The target is a transcriptional regulator of the ArsR family, from bacteria; the sequence shown may be one domain of it.
Target sequence: MEFDSAISAFSALSQETRLQALRLLVKKGPGGLSAGALAEALGVSAPTMSFHLKELANAGLVLSRKTGRSVIYAADYAGVRALVDFLLADCCQGDPRLCGPYVIKEKQETAV
Starting antibody Fv, heavy and light chains, each numbered sequentially from its first residue: VH: QVQLQQSGADLVRPGASVKLSCTASGFDINDVSMHWVKQRPEQGLEWIGRIQAFLKFSKYAPKFQDKATLTADTSSNTAYLQLSSLTSEDTAVYYCGRIHEHSSWGQGTTLTVSS VL: DIVMTQSQKLMSTSVGDRVSITCKASQIVGIDVAWYQQKPGQSPKPLIYLASTRHTGVPDRFTGSGSGTDFTLTINNVQSDDLADYFCLQSLSTPFTFGAGTKLELK

This is the structural model for those sequences.
């Protein structure tokens, strides 16, 4: 992950609604939610939610897909993992006490 | 049918605490933000806060930060408003509801704080 | 906090009239404004969301307009059943805030 991409991702997450949306989508799993369902869950208007989802997508943190007539948003788990890996790159010196499970972590997750 | 059934009227003494309930039917409170609103006689409506049960997160208006606690029991599909250290200023009707496109409101709970 | 101001606390009207109730936000709220009707002893009834979209079952004589800071609820052909308090709400920014209300009564 490039430095500019990491800055973009953190800028996108430094807003309450966007952080809540990402956390909710991560917890829901790859099935995701529509913008309307996210708006209902977070207590914001549908236009406001759509704006925030665009910001998250532009930052590589959510993906969208069409399912019938609906647009469904899901967390970009690869993007989220890339951001975490960026933070922990080169800083743990192979010591699990500093970074826990990220020191010797094997790839286990399927890309979305 | 979407419905929000609130607990009945309550009369309490100053200094006590009370817990008001709001039971939803026709939707899962885990999927929506639930809002609470206070209305005093001759006053407008005041937004107390909202709870996002799925995220276990509540947001409060500053004036209610030390007065109100929002909780939810998703197994009974019920949201709660707890009010502490009651004074005469807490005498009001309290509503629970959803806001925006699917706006709907409970019937209200009248709370009277009297010595 | 965003202050929602309804400058008219009381409006007298006659059946058949056109009435406009105004609401002004202290900051830009886009179109994230709702209107509610409340009759004595009842909970607020949703009328309008997103400044101009009627909720299901709301008669066409209720029209919302505005964006940014200035909002209007217009009631055309006022009926006796429309006598109530009317409140605006901004829902762009927490804490969400209501106007103080405008009471509509027959003269």
């Amino acid at each position: 992950m490039e430095f500019d991409s990491a800055i973009s991702a953190f800028s996108a997450l430094s807003q309450e609604t966007r952080l809540q949306a990402l956390r909710l989508l991560v917890k829901k799993g790859p099935g995701g939610l529509s913008a309307g369902a996210l708006a209902e869950a977070l207590g914001v208007s549908a236009p406001t939610m759509s704006f925030h989802l665009k910001e998250l997508a532009n930052a590589g943190l959510v993906l969208s897909r069409k399912t019938g007539r609906s647009v469904i948003y899901a967390a970009d788990y690869a993007g989220v993992r890339a951001l975490v890996d960026f933070l922990l790159a080169d800083c743990c010196q192979g010591d699990p006490r500093l970074c826990g499970p990220y020191v010797i972590k094997e790839k286990q997750e399927t890309a979305v | 049918q979407v419905q929000l059934q609130q607990s009945g009227a309550d009369l309490v003494r100053p200094g006590a605490s009370v817990k008001l309930s709001c039971t939803a039917s026709g939707f899962d409170i885990n999927d929506v933000s639930m809002h609470w609103v206070k209305q005093r006689p001759e006053q407008g409506l005041e937004w107390i806060g909202r709870i996002q049960a799925f995220l276990k997160f509540s947001k409060y208006a500053p004036k209610f930060q030390d007065k109100a606690t929002l909780t939810a029991d998703t197994s009974s599909n019920t949201a709660y408003l707890q009010l502490s250290s009651l004074t005469s200023e807490d005498t009001a009707v309290y509503y629970c509801g959803r806001i925006h496109e699917h706006s709907s409101w409970g019937q209200g709970t009248t709370l009277t704080v009297s010595s | 906090d965003i202050v929602m101001t309804q400058s008219q606390k009381l409006m007298s009207t006659s059946v058949g009239d056109r009435v406009s109730i105004t609401c002004k936000a202290s900051q830009i709220v886009g179109i994230d404004v709702a209107w509610y009707q409340q009759k004595p002893g009842q909970s607020p009834k949703p009328l309008i969301y997103l400044a101009s979209t009627r909720h299901t079952g709301v008669p066409d004589r209720f029209t919302g307009s505005g964006s940014g800071t200035d909002f209007t609820l217009t009631i055309n052909n006022v009926q006796s059943d429309d006598l109530a308090d009317y409140f605006c709400l901004q829902s762009l920014s927490t804490p969400f805030t209501f106007g103080a209300g405008t009471k509509l009564e027959l003269k």
Every structure and every binding effect discussed here is computed by a model, and none of it should be taken as a laboratory result.

Problem: The template is the starting antibody. Heavy-chain R98, in CDR-H3, forms a salt bridge with target E40. Light-chain F96, in CDR-L3, only grazes target G43. A mutant carries heavy-chain R98G + light-chain F96G, so both side chains disappear. How does it compare?

Solution: The mutant comes out far behind in the prediction, and the template stays. The model no longer settles on a reliable placement for either glycine, so new contacts cannot be read. Losing the positive charge opposite E40 is a likely contributor, but the two substitutions are not separated here.

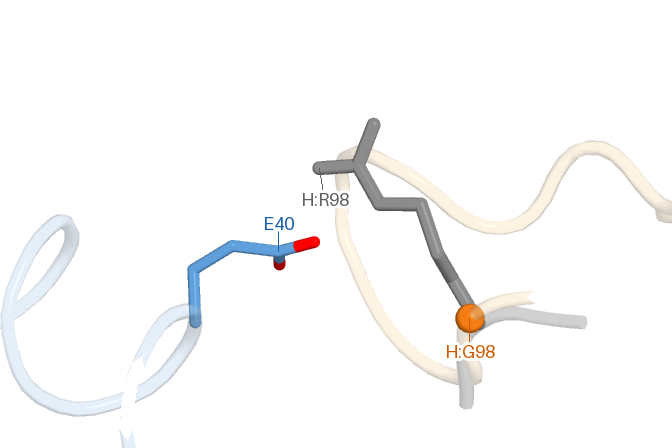
Heavy-chain R98G near target E40, with the old side chain in gray, the new one in orange and the target residue in blue. These views use one predicted model apiece and draw its polar contacts as dashes; only those that persist from model to model count as bonds in the text.

Problem: Heavy-chain H100 also sits in CDR-H3, where it rests against target V44 and S45. The substitution H100Y exchanges one aromatic ring for a larger one with a hydroxyl group. What does the prediction make of it?

Solution: H100Y is computed to be strongly unfavorable, so H100 remains in the template. Yet Y100 still lies against V44 and S45, and its side chain adds a hydrogen bond to the backbone of S45. The contacts do not explain the drop.

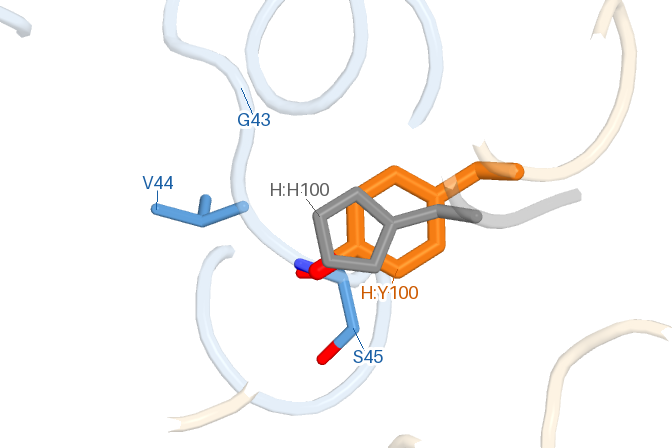
Heavy-chain H100Y beside target G43, V44 and S45.

Problem: Turn to the light chain. D32, in CDR-L1, hydrogen-bonds to target S45 and T48. The substitution D32H removes an acidic group and brings in an imidazole ring. Can histidine do the same job?

Solution: The model expects D32H to hurt badly, and the template is unchanged. H32 is still modelled with hydrogen bonds to S45 and T48, so the contact list offers no reason. The loss of negative charge may matter, though that is only an inference.

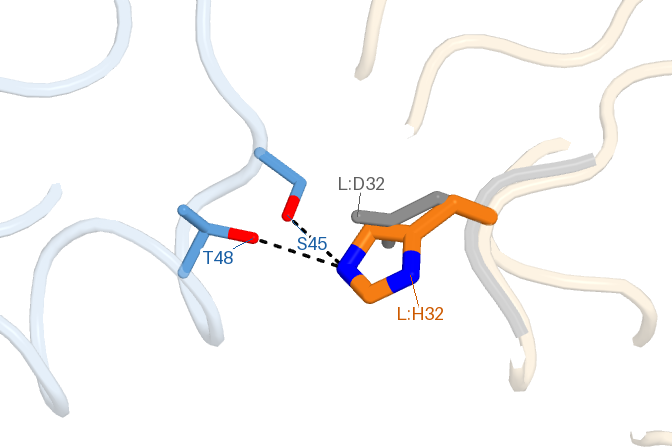
Light-chain D32H near target S45 and T48.

Problem: Heavy-chain F54, in CDR-H2, lies against target L24 and K27, and its backbone hydrogen-bonds to K27. The substitution F54L keeps the side chain hydrophobic but makes it smaller and no longer aromatic. Gain or loss?

Solution: F54L comes out ahead in the prediction, and the template now carries L54. The leucine still covers L24 and K27, but the backbone hydrogen bond is gone. Nearby, heavy-chain S33 loses a hydrogen bond to the backbone of L42, and heavy-chain Q52 loses its bonds to Q20 and to the L42 backbone. Leucine's smaller size may suit the site, but a shorter contact list does not account for the gain.

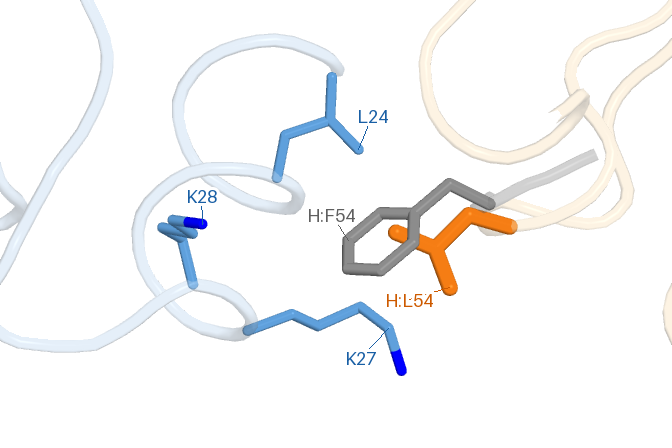
Heavy-chain F54L near target L24, K27 and K28.

Problem: With L54 in place, heavy-chain H100 reaches target G43 as well as V44 and S45. Put H100Y onto this new template. Does the changed background alter the verdict?

Solution: It does not: the mutant is again computed to be far less favorable than its template, which keeps H100. Y100 touches V44 and S45 and hydrogen-bonds to the S45 backbone, but it gives up G43. That lost contact is a possible factor, though a small one to set against so large a drop.

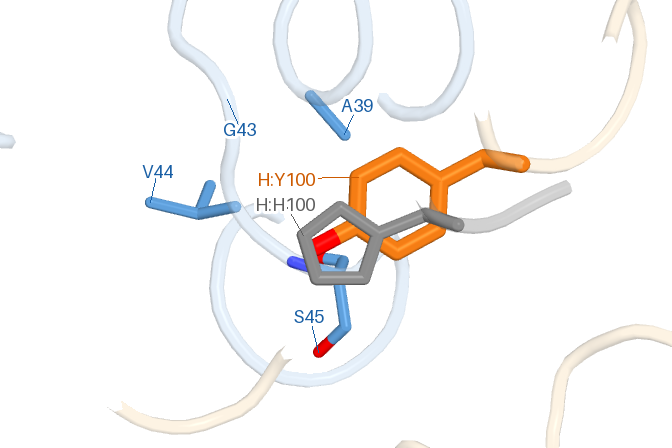
Heavy-chain H100Y on the L54 template, with target A39, G43, V44 and S45.

Problem: Now combine two substitutions, heavy-chain F57Y + H100Y. F57, in CDR-H2, rests on target Q20, while H100 covers G43, V44 and S45. Each position receives a tyrosine. What happens to the pair?

Solution: The pair falls far behind in the prediction, and the template stands. Y57 keeps Q20 and adds a hydrogen bond to E16, a sensible partner for a hydroxyl group. Y100 holds V44 and S45 but not G43. Heavy-chain Q52 regains contact with L42, including a hydrogen bond to its backbone, while L54 loses L24. These mixed changes do not explain the size of the loss, and the pair alone cannot divide the blame.

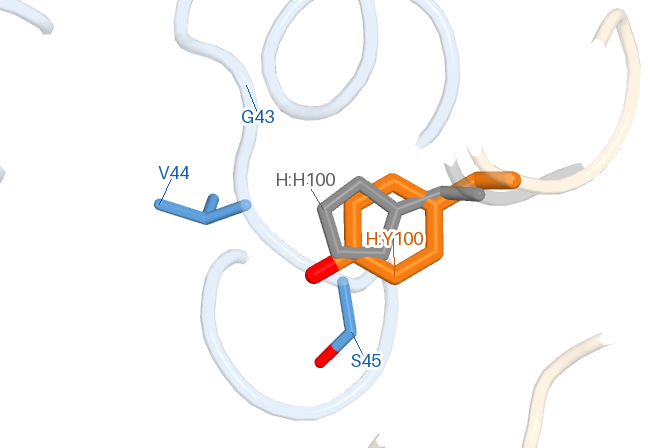
Heavy-chain H100Y, from the F57Y + H100Y mutant, beside target G43, V44 and S45.

Problem: Heavy-chain S33, in CDR-H1, is joined backbone to backbone with target E40 and A41, and its side chain hydrogen-bonds to the backbones of A41 and G43. The substitution S33N offers a longer polar side chain. Is more reach useful here?

Solution: S33N is expected to hurt severely, so serine stays. On paper N33 looks well connected: the backbone pairing survives, the side chain bonds to the backbones of A41 and L42, and it presses on L42 and G43. Heavy-chain R50 and Q52 even gain hydrogen bonds to the backbones of L42 and A41. The likeliest reason is bulk, since asparagine is larger than serine in a closely packed spot, but the contacts do not prove it.

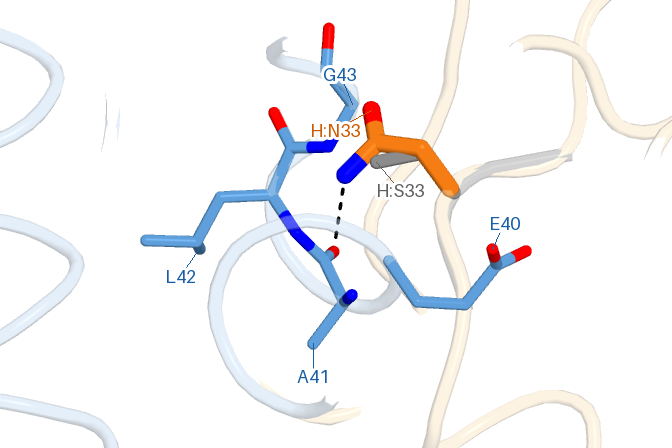
Heavy-chain S33N near target E40, A41, L42 and G43.

Problem: Consider heavy-chain S58A + H100Y. S58, in CDR-H2, has no lasting contact with the target; H100 again covers G43, V44 and S45. Does the neighboring alanine change how the tyrosine fares?

Solution: The mutant comes out behind in the prediction, though by less than H100Y alone on this same template. H100 and S58 both stay. A58 touches nothing on the target, while Y100 keeps all three neighbors and hydrogen-bonds to the S45 backbone. S58A may soften the tyrosine's cost, but the contacts do not show how.

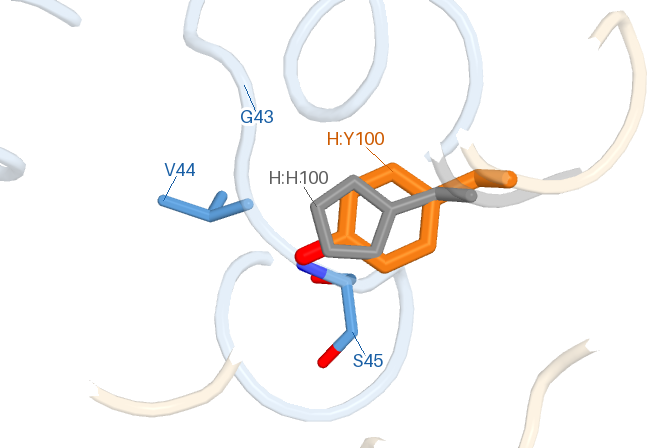
Heavy-chain H100Y, from the S58A + H100Y mutant, beside target G43, V44 and S45.

Problem: Heavy-chain R50, in CDR-H2, forms a salt bridge with target E16 and hydrogen-bonds to the backbone of G43. Heavy-chain H102, in CDR-H3, lies against E40. The mutant is R50M + H102Q. Can a neutral, greasy side chain stand in for arginine?

Solution: The pair is computed to be unfavorable, and the template is kept. M50 has only a marginal contact with L42, while Q102 still rests on E40. Heavy-chain D31 picks up a salt bridge with K28, which evidently does not compensate. Methionine cannot replace arginine's charge or hydrogen bonds, a probable cause, although H102Q is not tested separately.

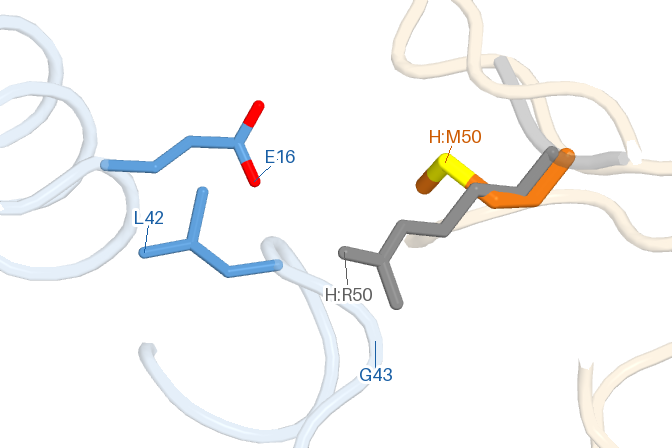
Heavy-chain R50M, from the R50M + H102Q mutant, near target E16, L42 and G43.

Problem: Return to heavy-chain L54, which covers target L24 and K27. The substitution L54D trades a hydrophobic side chain for an acidic one, with a lysine close by. Which matters more, grease or charge?

Solution: Neither wins: the mutant is predicted to be level with the template, which keeps L54. D54 forms a salt bridge with K27, its backbone hydrogen-bonds to the same residue, and it still touches L24. Q52 regains bonds to Q20 and the L42 backbone, but heavy-chain L55 loses R23 and H100 loses G43. The new charge pair probably offsets the lost hydrophobic contact.

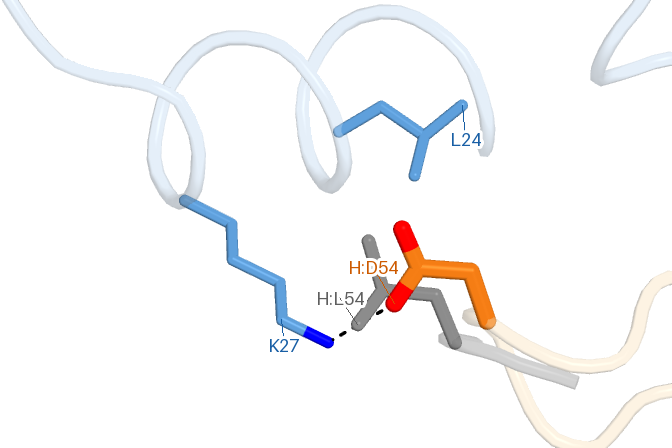
Heavy-chain L54D near target L24 and K27.

Problem: Heavy-chain H35, at the end of CDR-H1, makes no more than a fleeting contact with target G43. The substitution H35Q replaces the ring with a flexible, neutral, polar chain. Can so remote a position matter?

Solution: H35Q comes out ahead in the prediction, and the template now has both L54 and Q35. Q35 itself has no steady contact with the target. Around it, S33 settles against L42, R50 bonds to the L42 backbone and Q52 to the A41 backbone, while S33 loses its side-chain bonds to A41 and G43 and H100 loses G43. Any benefit is presumably indirect, through neighboring residues.

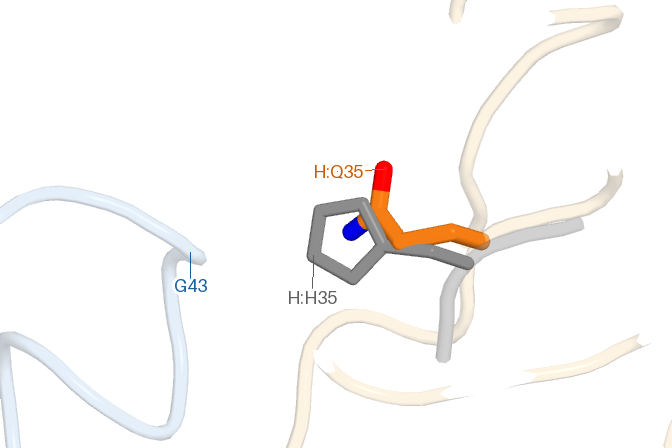
Heavy-chain H35Q near target G43.

Problem: Heavy-chain D31, in CDR-H1, is held to target A41 by a backbone-to-backbone hydrogen bond. The substitution D31E keeps the negative charge and lengthens the side chain. Does the extra length register?

Solution: The prediction shows no real difference, and D31 stays in the template. E31 makes the same backbone bond to A41. With the charge preserved and the contact running through the backbone, a neutral result is reasonable.

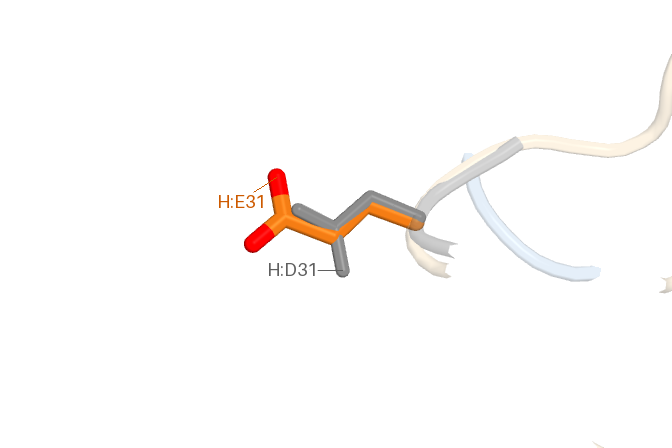
Heavy-chain D31E, with no target residue close enough to be drawn.

Problem: Heavy-chain Q52, in the middle of CDR-H2, uses its side chain to hydrogen-bond to the backbone of target A41. The substitution Q52N retains the amide group on a shorter chain. Is the chemistry enough, or does length count?

Solution: Q52N is expected to hurt, so glutamine remains. N52 still makes the A41 bond. H100 gains a hydrogen bond to the V44 backbone and light-chain D32 gains one to T48, but heavy-chain L55 loses Q20. The shorter side chain may fill this site less well, an inference the contacts support only weakly.

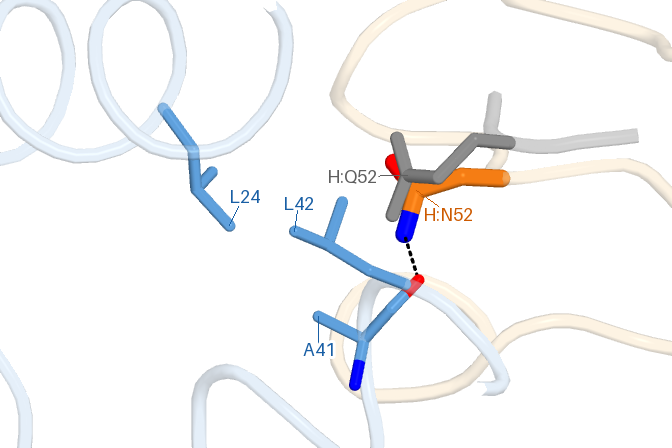
Heavy-chain Q52N near target L24, A41 and L42.

Problem: The pair F57Y + H100Y returns, now on the template with L54 and Q35. Here heavy-chain F57 rests on target E16 and Q20, and H100 touches only V44. Does the pair behave as before?

Solution: This time it comes out ahead in the prediction, and Y57 and Y100 join the template. Y57 keeps both neighbors and adds a hydrogen bond to E16; Y100 spreads across G43, V44 and S45. R50 loses its salt bridge with E16. The template differs from the earlier one only by Q35, so the pair's value appears to depend on that residue. Which tyrosine contributes more remains unresolved.

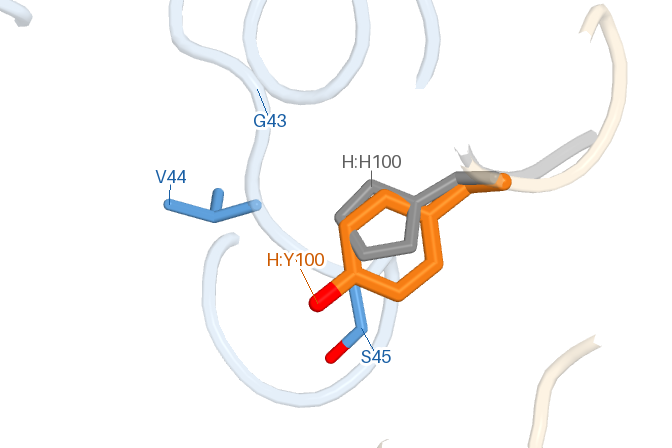
Heavy-chain H100Y, from the F57Y + H100Y mutant on the Q35 template, beside target G43, V44 and S45.

Problem: Heavy-chain Y100 now covers target G43, V44 and S45. The substitution Y100R replaces its aromatic ring with a long, positively charged chain. Can arginine hold this patch?

Solution: Y100R is computed to be unfavorable, and Y100 stays. R100 hydrogen-bonds to the G43 backbone and lies along V44 and S45, but finds no acidic partner. A charge without a partner probably repays less than the aromatic surface it replaces.

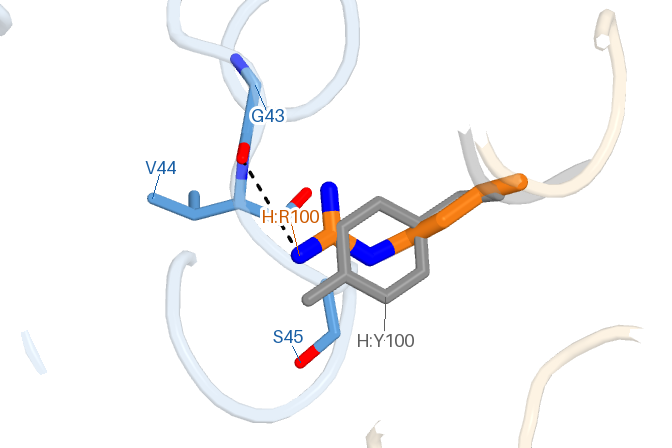
Heavy-chain Y100R beside target G43, V44 and S45.

Problem: Light-chain V33, in CDR-L1, has no steady contact with the target. The substitution V33L adds a little hydrophobic bulk. Does the interface notice?

Solution: V33L is predicted to be neutral, and valine stays in the template. L33 does not touch the target either, which fits the lack of effect.

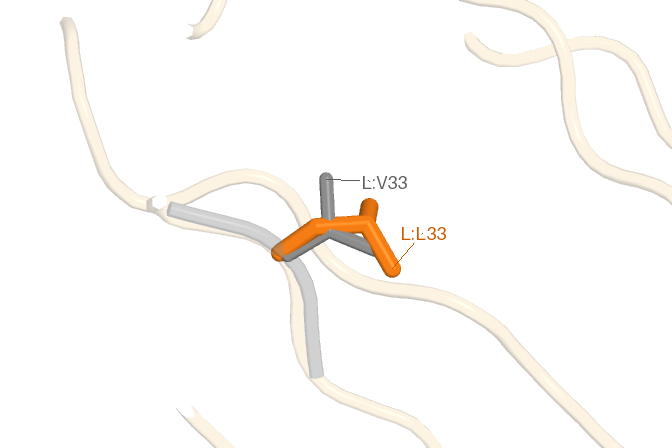
Light-chain V33L, with no target residue close enough to be drawn.

Problem: Take heavy-chain I99L + light-chain G30N. I99, in CDR-H3, has only slight contact with target E40 and G43; G30, in CDR-L1, has none that lasts. Are such marginal positions free to change?

Solution: The mutant comes out behind in the prediction, and the template keeps both original residues. L99 retains a faint contact with E40 but not G43, and N30 touches nothing. The contacts hardly explain the loss, and the two substitutions cannot be told apart.

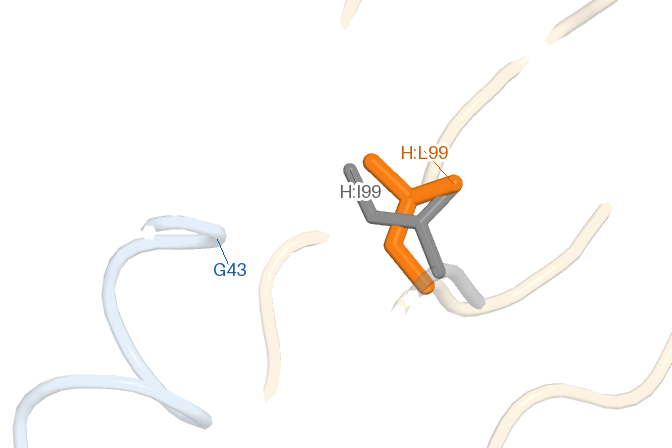
Heavy-chain I99L, from the mutant that also carries light-chain G30N, near target G43.

Problem: Light-chain I31, in CDR-L1, has no steady contact with the target. The substitution I31T makes the side chain smaller and more polar. What follows?

Solution: Nothing measurable in the model: I31T is computed to be on a par with the template, which keeps I31. T31 makes no steady contact either, in line with the flat result.

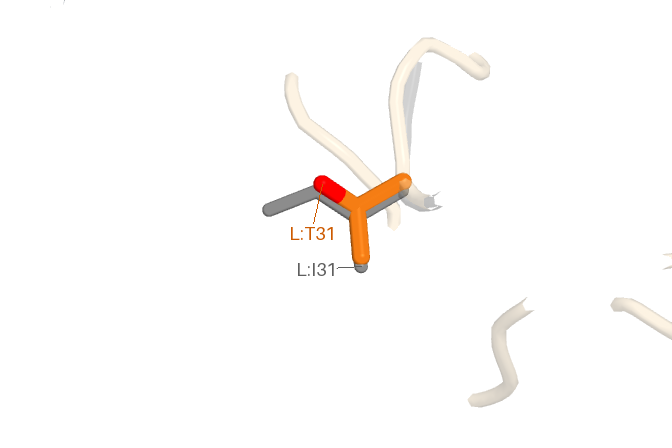
Light-chain I31T, with no target residue close enough to be drawn.

The best design overall is therefore the template carrying heavy-chain F54L + H35Q + F57Y + H100Y, predicted to be far better than the starting antibody.
Final design: VH: QVQLQQSGADLVRPGASVKLSCTASGFDINDVSMQWVKQRPEQGLEWIGRIQALLKYSKYAPKFQDKATLTADTSSNTAYLQLSSLTSEDTAVYYCGRIYEHSSWGQGTTLTVSS VL: DIVMTQSQKLMSTSVGDRVSITCKASQIVGIDVAWYQQKPGQSPKPLIYLASTRHTGVPDRFTGSGSGTDFTLTINNVQSDDLADYFCLQSLSTPFTFGAGTKLELK

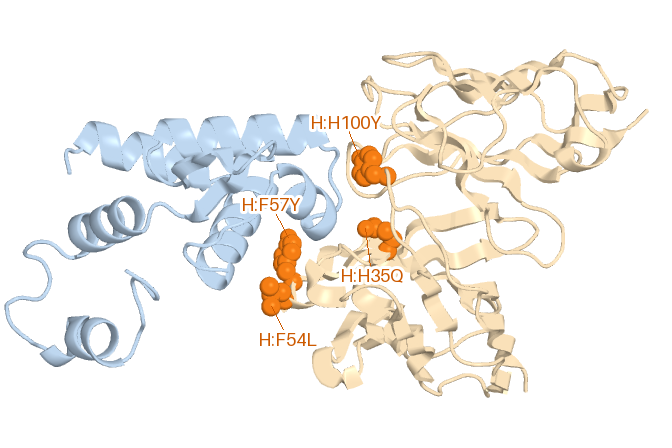
The whole final complex, with the target in pale blue, the binder in pale orange and the side chains that differ from the start shown as orange spheres.

What, then, does this target want from a binder? In the predictions the heavy chain carries the interface. Target E16 and E40 are acidic and favor basic or hydrogen-bonding partners: K59 and Y57 meet E16, and R98 meets E40. K59 is never varied, and R98 is tested only alongside a light-chain change, so their importance is inferred from charge.

Around target L24 and K27, heavy-chain position 54 favors leucine over phenylalanine, and aspartate does equally well by pairing with K27. L55 supplies further hydrophobic contact there, though it too is untested.

Along target A41, L42 and G43, the predictions favor side chains that hydrogen-bond to the backbone without crowding it. Position 33 should stay small, since asparagine costs a great deal. Position 52 prefers glutamine to asparagine. Position 50 seems to need arginine rather than methionine, with the caution that H102 changes in the same mutant. At position 31, either acidic residue serves.

Heavy-chain position 100, facing G43, V44 and S45, depends on context. Histidine is favored over tyrosine without Q35; with Q35 and Y57 present, tyrosine is accepted and arginine is worse. Q35 helps without touching the target, a reminder to test supporting residues as well as contacting ones.

On the light chain, D32 is best left alone, while positions 31 and 33 tolerate modest changes. Above all, avoid judging a substitution by its number of contacts: several mutants here keep or gain contacts and are still predicted to bind less well.